# Designing a nanobody against Cas2

The target is an archaeal Cas2, a CRISPR-associated endoribonuclease. The site is a face of beta strands and their neighbouring loops, where hydrophobic side chains lie beside acidic ones.

Target sequence: MYVIIVYDVNVERVNQVKKFLRRYLTWIQNSVFEGELSEADLEEVKLGLSDIIDGSEDMVVIYRLPSNRSLKKDVLGIDKSCSSEII

Starting nanobody (122 residues): QVQLVESGGGLVQAGGSLRLSCAASGRNFSIILAGWFRQAPGKERDIVAAILWDNGITYYADSVKGRFTISRDNAKNTVYLQMNSLKPEDTAVYYCNAIVYDLDRGRLENSWGQGTQVTVSS

A model of the two together, with the target as the first chain:
């Protein structure tokens, strides 16, 4: 599957997040990584990010683009949506 | 706080075309990533297409590749979805999502629109 990860992480944790994501994905621009992952690698990324981030103040958004399937958006940490969606 | 407003949905016959628009409004923001999602009755909300704002790189679900085109207008803070060769299977509520950087707070926001209905009749 192809993933796009966008993050907003406190400066005390941001370098650890970047160092971790570089093992799996390609840096595209500030706060954005992307690349091809297996389902198993995506689960490792989610678990590793959950160990690093503070769920009360950090946010990680993951767009997933699996081949020939419906894709899902995942959010780790605070979802700061201001639209009508209930989270 | 950034608000997203979708438009362009409606009823169309199979083989027809529609163009969806999603206008972002707010104070002092920049868009990082935008996408269109859809939810058919009894199904989960699925990504359709995405665009990285600065470089214009686009991504598509296989089910719409070659038929749908995502684009943006930087001056209007607007993302579009051109939908061609529409099929009854494309019937869904279409949602705009944007991940924006709030330049005043230095933080990301995750914004959703209210959705626009697309109905494709045979």
């Amino acid at each position: 599957m192809y993933v796009i990860i966008v993050y907003d992480v406190n400066v005390e944790r941001v370098n650890q997040v970047k160092k971790f994501l570089r093992r799996y994905l390609t840096w595209i621009q500030n706060s954005v990584f992307e690349g091809e992952l297996s389902e198993a690698d995506l689960e490792e990324v989610k678990l590793g990010l959950s160990d690093i981030i503070d769920g009360s103040e950090d946010m990680v958004v993951i767009y997933r683009l699996p081949s020939n399937r419906s894709l899902k958006k995942d959010v780790l940490g605070i979802d700061k949506s201001c639209s009508s969606e209930i989270i | 706080q950034v608000q997203l407003v979708e438009s362009g949905g409606g009823l169309v016959q199979a083989g027809g075309s529609l163009r969806l628009s999603c206008a972002a409004s707010g104070r002092n923001f920049s868009i990082i990533l935008a996408g269109w999602f859809r939810q058919a009755p009894g199904k989960e909300r699925d990504i359709v297409a995405a665009i990285l704002w600065d470089n214009g790189i686009t991504y598509y679900a296989d089910s719409v590749k070659g038929r749908f085109t995502i684009s943006r207008d930087n001056a209007k803070n607007t993302v579009y979805l051109q939908m061609n060769s529409l099929k009854p299977e494309d019937t869904a509520v279409y949602y705009c999502n944007a991940i924006v950087y709030d330049l005043d707070r230095g933080r990301l926001e995750n914004s959703w629109g209210q959705g626009t209905q697309v109905t494709v009749s045979s």

All structures and binding outcomes here are computed, not measured. Numbering runs sequentially along each chain, without an antibody scheme. Mutations are always in the binder, and each variant is built on and compared with the incumbent, the best design so far.

## The strand face and its rim

What happens when G35I and Y59I are made together? Binder G35, in CDR1, grazes target Y63, while Y59, in CDR2, packs against target Y2, I4, E34 and L65 and hydrogen-bonds to E34. The variant ranks far worse, and no reliable pose emerges. Isoleucine cannot make tyrosine's hydrogen bond and may crowd position 35, but the two effects cannot be separated.

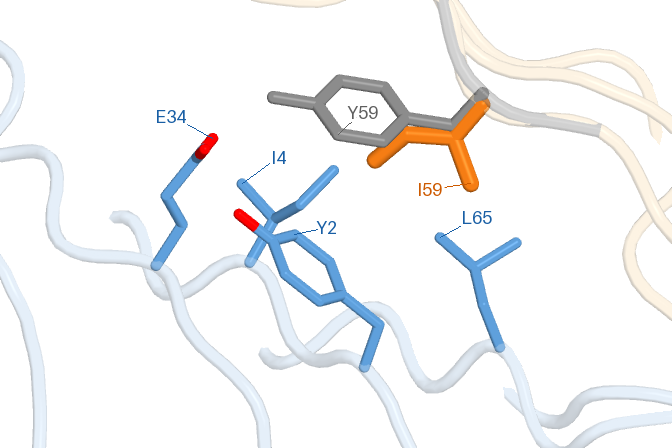
Y59I laid onto the incumbent's pose near target Y2, I4, E34 and L65, with the old side chain gray, the new one orange and the target's residues blue. Dashes in these pictures mark polar contacts in a single prediction; only those that persist from model to model count as bonds in the text.

How does CDR3 respond to I99L with G106D? Binder I99 rests on target V6 and V61, and G106 brushes target D8. Predicted binding is reduced, and the binder's placement becomes uncertain. Leucine's different branching may fit the valines poorly, or the new aspartate may repel D8.

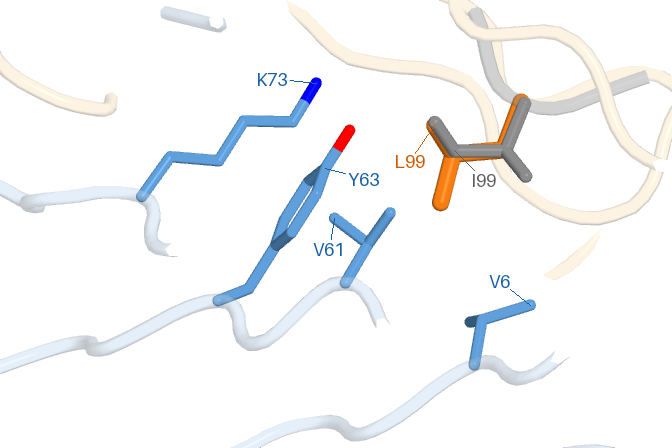
I99L with target V6, V61, Y63 and K73.

What about G106Y with N110H? Beside G106's light touch on target D8, binder N110 packs on target M59 and hydrogen-bonds to K73, D79 and S81. This pair scores below the incumbent. The pose shifts, Y106 only skims D8, and H110 keeps just a slight contact with M59. Binder R107 also loses its salt bridge to D8 and its bond to target E57's backbone. These lost polar links may explain the drop, though either mutation could be responsible.

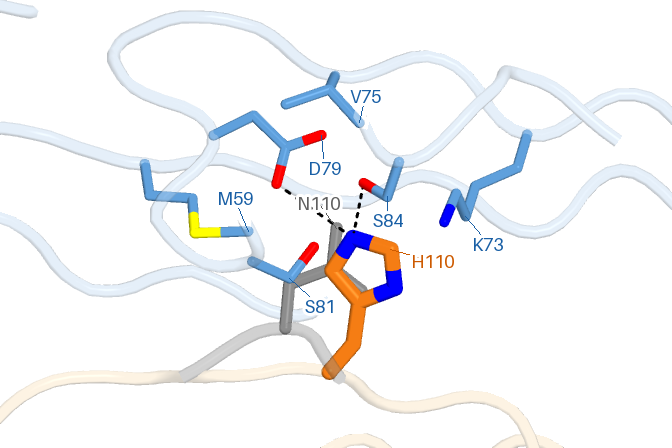
N110H with target M59, K73, D79 and S81.

What follows from L33A plus Y59G? Binder L33, in CDR1, lies on target I4, V6 and Y63, and Y59 covers the adjoining patch around Y2 and E34. The predicted loss is large, with no dependable pose. Trimming both side chains probably leaves too little hydrophobic surface to bury.

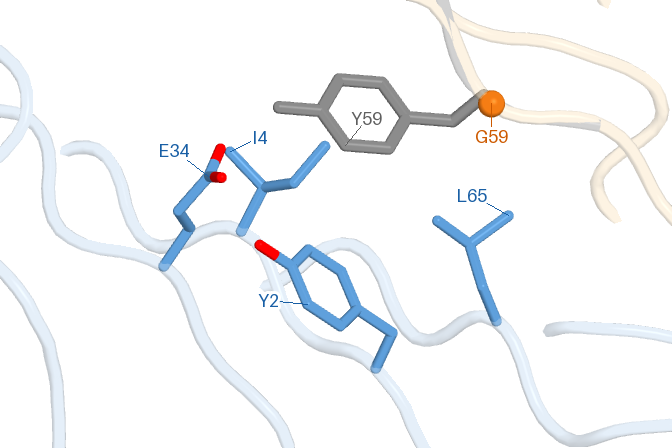
Y59G laid onto the incumbent's pose near target Y2, I4, E34 and L65.

And L33Y alone? It puts an aromatic ring where leucine meets target I4, V6 and Y63. The variant is expected to be a much weaker binder and cannot be placed with confidence. Tyrosine is likely too bulky for this spot, and its hydroxyl may lack a partner.

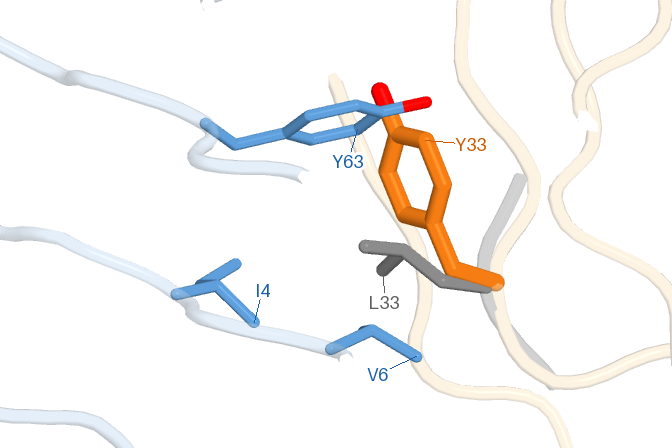
L33Y laid onto the incumbent's pose near target I4, V6 and Y63.

## CDR2 and the neighbouring hydrophobic patch

What do I57R and E109S do together? Binder I57, in CDR2, has no consistent target contact, and E109, in CDR3, lightly touches target M59 and K80. Predicted binding is improved, so this variant becomes the incumbent. R57 packs on target E34 and forms a salt bridge with it, binder L52 now rests on target V32, and S109 barely reaches M59. The new charge pair is a plausible cause, although removing the glutamate may also help.

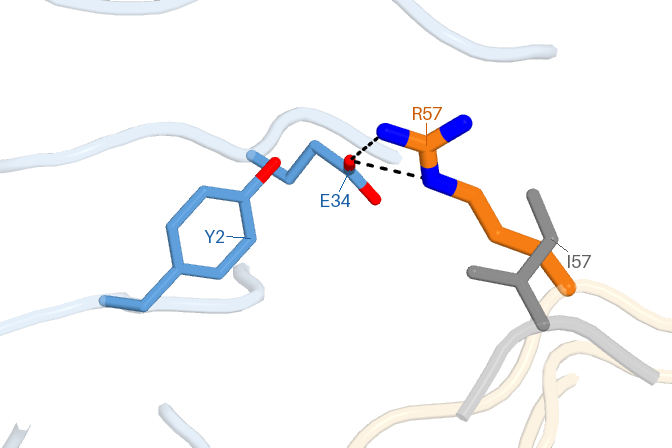
I57R with target Y2 and E34.

How does G35Y fare alongside N55W? Binder G35 only grazes target Y63, as N55 does target I28. The variant ranks far worse and yields no trustworthy pose. Light contact need not mean spare room, and either ring could clash. Both substitutions at position 35 add bulk, but neither is tested alone.

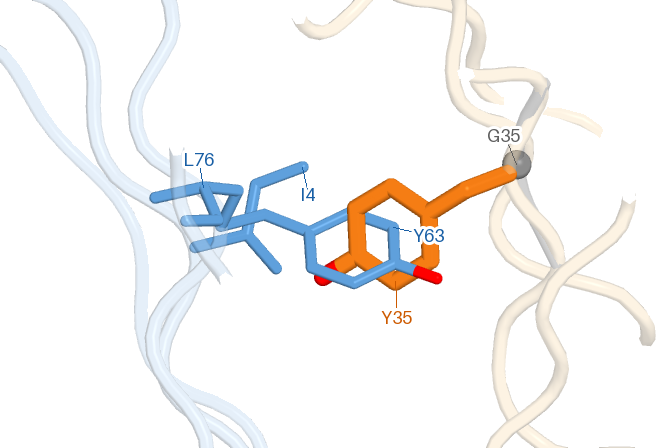
G35Y laid onto the incumbent's pose near target I4, Y63 and L76.

What is the effect of I99F? In this incumbent, binder I99 packs against target V61. The variant scores far below it, leaving the pose in doubt. A rigid phenyl ring probably needs more space than this part of the strand face offers.

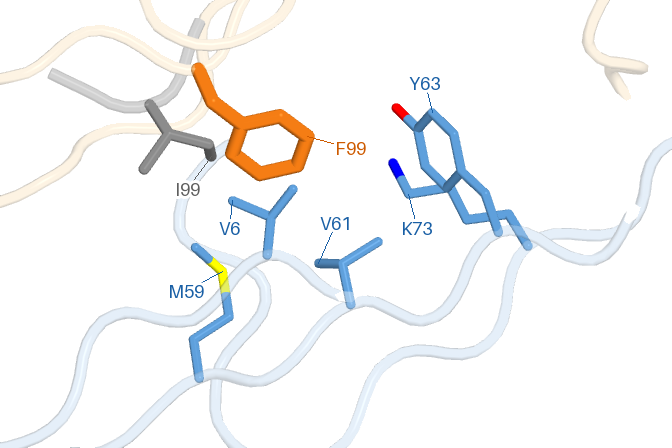
I99F with target V6, M59, V61 and Y63.

What does Y59L change? The binder's tyrosine packs on target Y2, I4, E34 and L65 and hydrogen-bonds to E34. The result is a predicted loss. In a shifted pose, leucine keeps the contacts with Y2, I4 and L65 but none with E34, and binder L52 leaves target V32. Hydrophobic packing alone seems insufficient, since tyrosine also reaches the acid, as isoleucine and glycine would be unlikely to do.

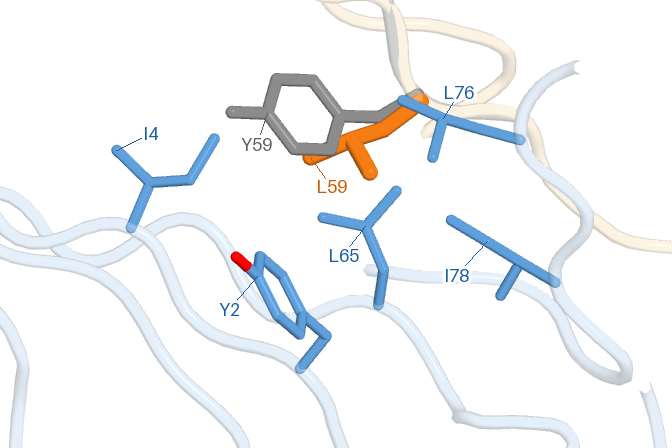
Y59L near target Y2, I4 and L65, with the old binder laid onto the new pose.

What comes of A34P? Binder A34, next to L33, has only a marginal contact with target Y63. Predicted binding is sharply reduced. Proline makes no steady target contact, and L33 loses target V6. Hydrogen bonds gained from binder N97 to target K73 and from binder N110 to target S81 do not compensate. Proline restricts the backbone and lacks an amide hydrogen, so it may distort the segment that positions L33.

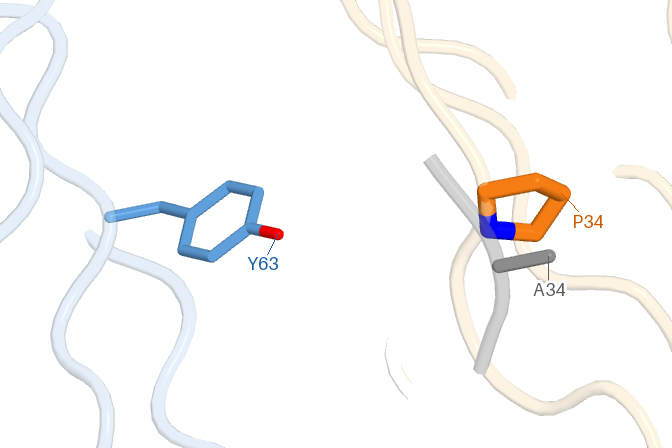
A34P with target Y63.

How do R57Y and N97Y combine? Binder R57 forms the salt bridge with target E34, while N97, in CDR3, packs on target Y63 and hydrogen-bonds to it. The variant ranks far worse, with no convincing pose. Losing the charge pair, crowding Y63, or both could account for this.

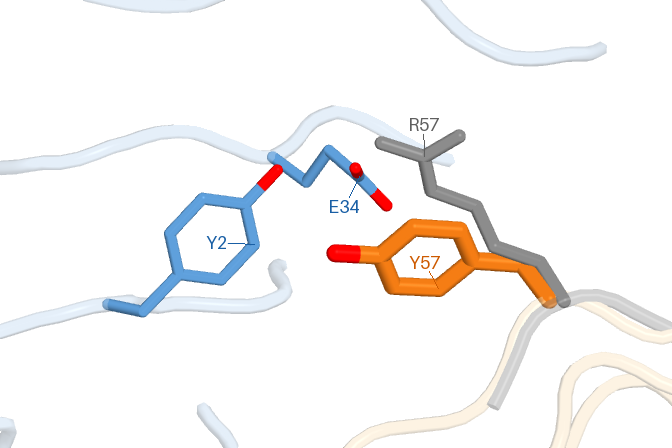
R57Y laid onto the incumbent's pose near target Y2 and E34.

What does L52E bring to CDR2? The binder's leucine sits against target V32. This variant is expected to be a far weaker binder. The glutamate lies close to target E34, and binder R57 no longer packs on that residue. Repulsion between like charges, added to the lost hydrophobic contact, is the likely reason.

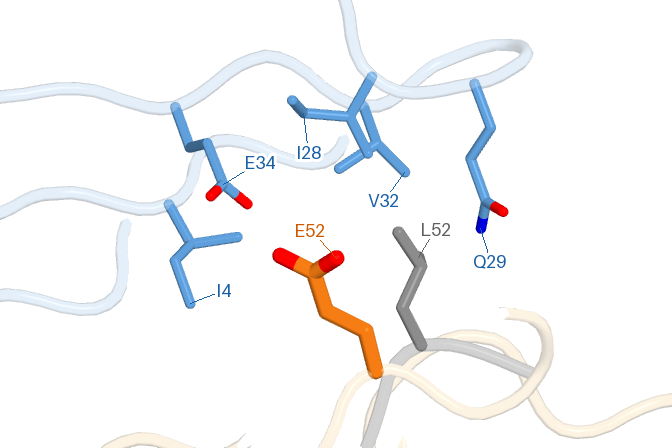
L52E with target I28, Q29, V32 and E34.

## CDR1 and CDR3 around target V6 and D8

What if L33Y is paired with N110D? Binder L33 still packs on target I4, V6 and Y63, while N110 has no steady contact in this incumbent. Predicted binding drops steeply, and the pose is unresolved. L33Y behaved similarly by itself in the starting design, so little can be concluded about the aspartate.

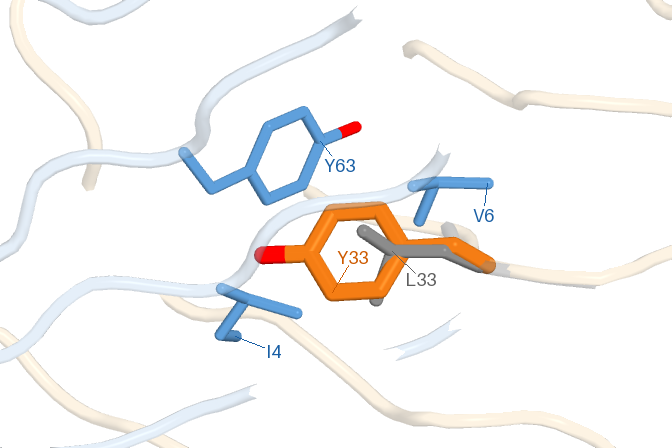
L33Y, from the double variant, laid onto the incumbent's pose near target I4, V6 and Y63.

How does L108K play out? Binder L108 packs on target Y7, D8 and M59, and its backbone hydrogen-bonds to D8. The variant scores above the incumbent and replaces it. Lysine keeps the backbone bond and the packing on D8, then adds a salt bridge to D8 and hydrogen bonds to target S31 and the backbone of Y7. Its long chain apparently preserves enough packing while bringing a positive charge to an acidic, polar spot.

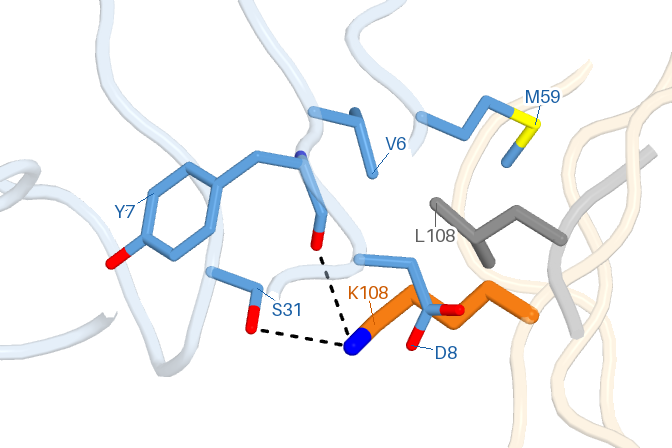
L108K with target V6, Y7, D8, S31 and M59.

What does I99V do? It removes one carbon from a binder side chain that touches target V6 and V61. This is a predicted gain, and the mutation is carried forward. Valine retains both contacts, while binder R57 loses a hydrogen bond to target Y2, so the contacts do not explain the gain. Taken with the leucine and phenylalanine variants, it suggests a tight space suited to a small, beta-branched residue.

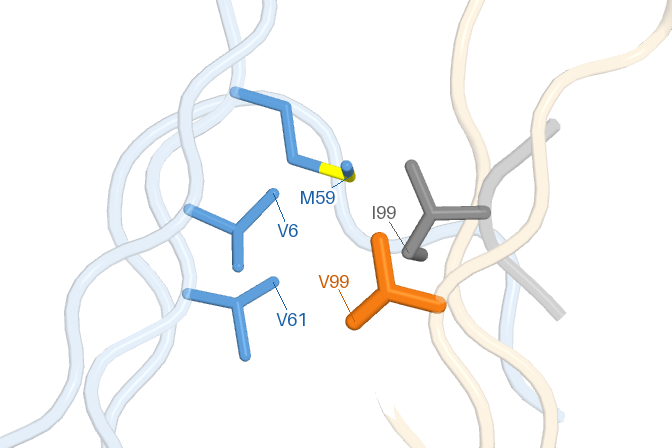
I99V with target V6, M59 and V61.

What about I32V with V100T? Binder I32, in CDR1, packs on target V6, and V100 has no regular contact. Predicted binding is essentially unchanged, so the incumbent stays. The pose shifts, binder V32 only brushes target V6 and V32, and T100 remains out of steady contact. Binder V99 loses V6 and K108 loses its salt bridge, perhaps offset by a new hydrogen bond from binder D62 to target N68's backbone.

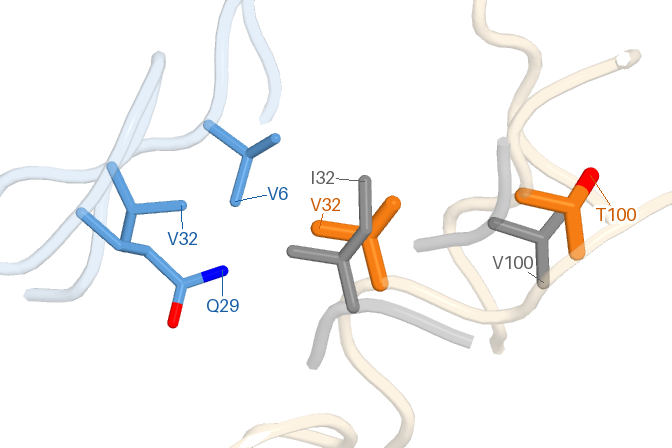
I32V and V100T with target V6, Q29 and V32.

## The whole interface

The best design carries I57R, I99V, L108K and E109S. It ranks far better than the start, and its modelled interface is confident.

Final nanobody: QVQLVESGGGLVQAGGSLRLSCAASGRNFSIILAGWFRQAPGKERDIVAAILWDNGRTYYADSVKGRFTISRDNAKNTVYLQMNSLKPEDTAVYYCNAVVYDLDRGRKSNSWGQGTQVTVSS

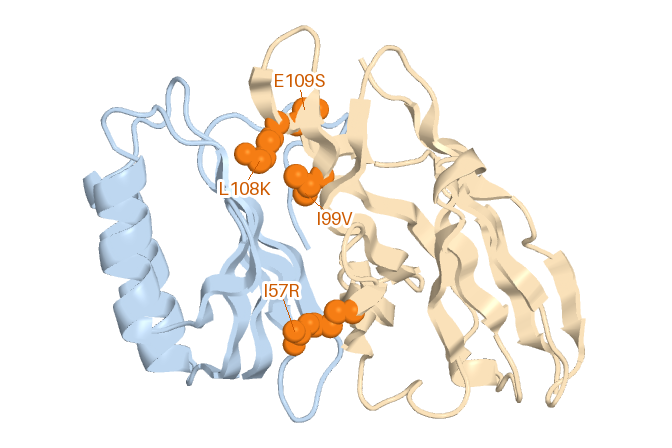
The final complex, with the target pale blue, the binder pale orange and the side chains that differ from the start as orange spheres.

The predictions favor a closely fitted hydrophobic centre. Binder L33 covers target I4, V6 and Y63, and a small valine at 99 meets target V6 and V61. Binder F37, I47, A50 and N97 also gather around Y63, though their individual contributions are untested.

At the edges, they favor partners for two target acids. E34 takes a hydrogen bond from binder Y59 and a salt bridge from R57, with hydrophobic L52 resting on target V32 nearby. D8 pairs with binder R107 and K108.

They disfavor aromatic rings at binder positions 33 and 99, proline at 34, an acid at 52 and replacing tyrosine 59 with leucine. Bulk at 35 is also suspect, on evidence from paired mutations only.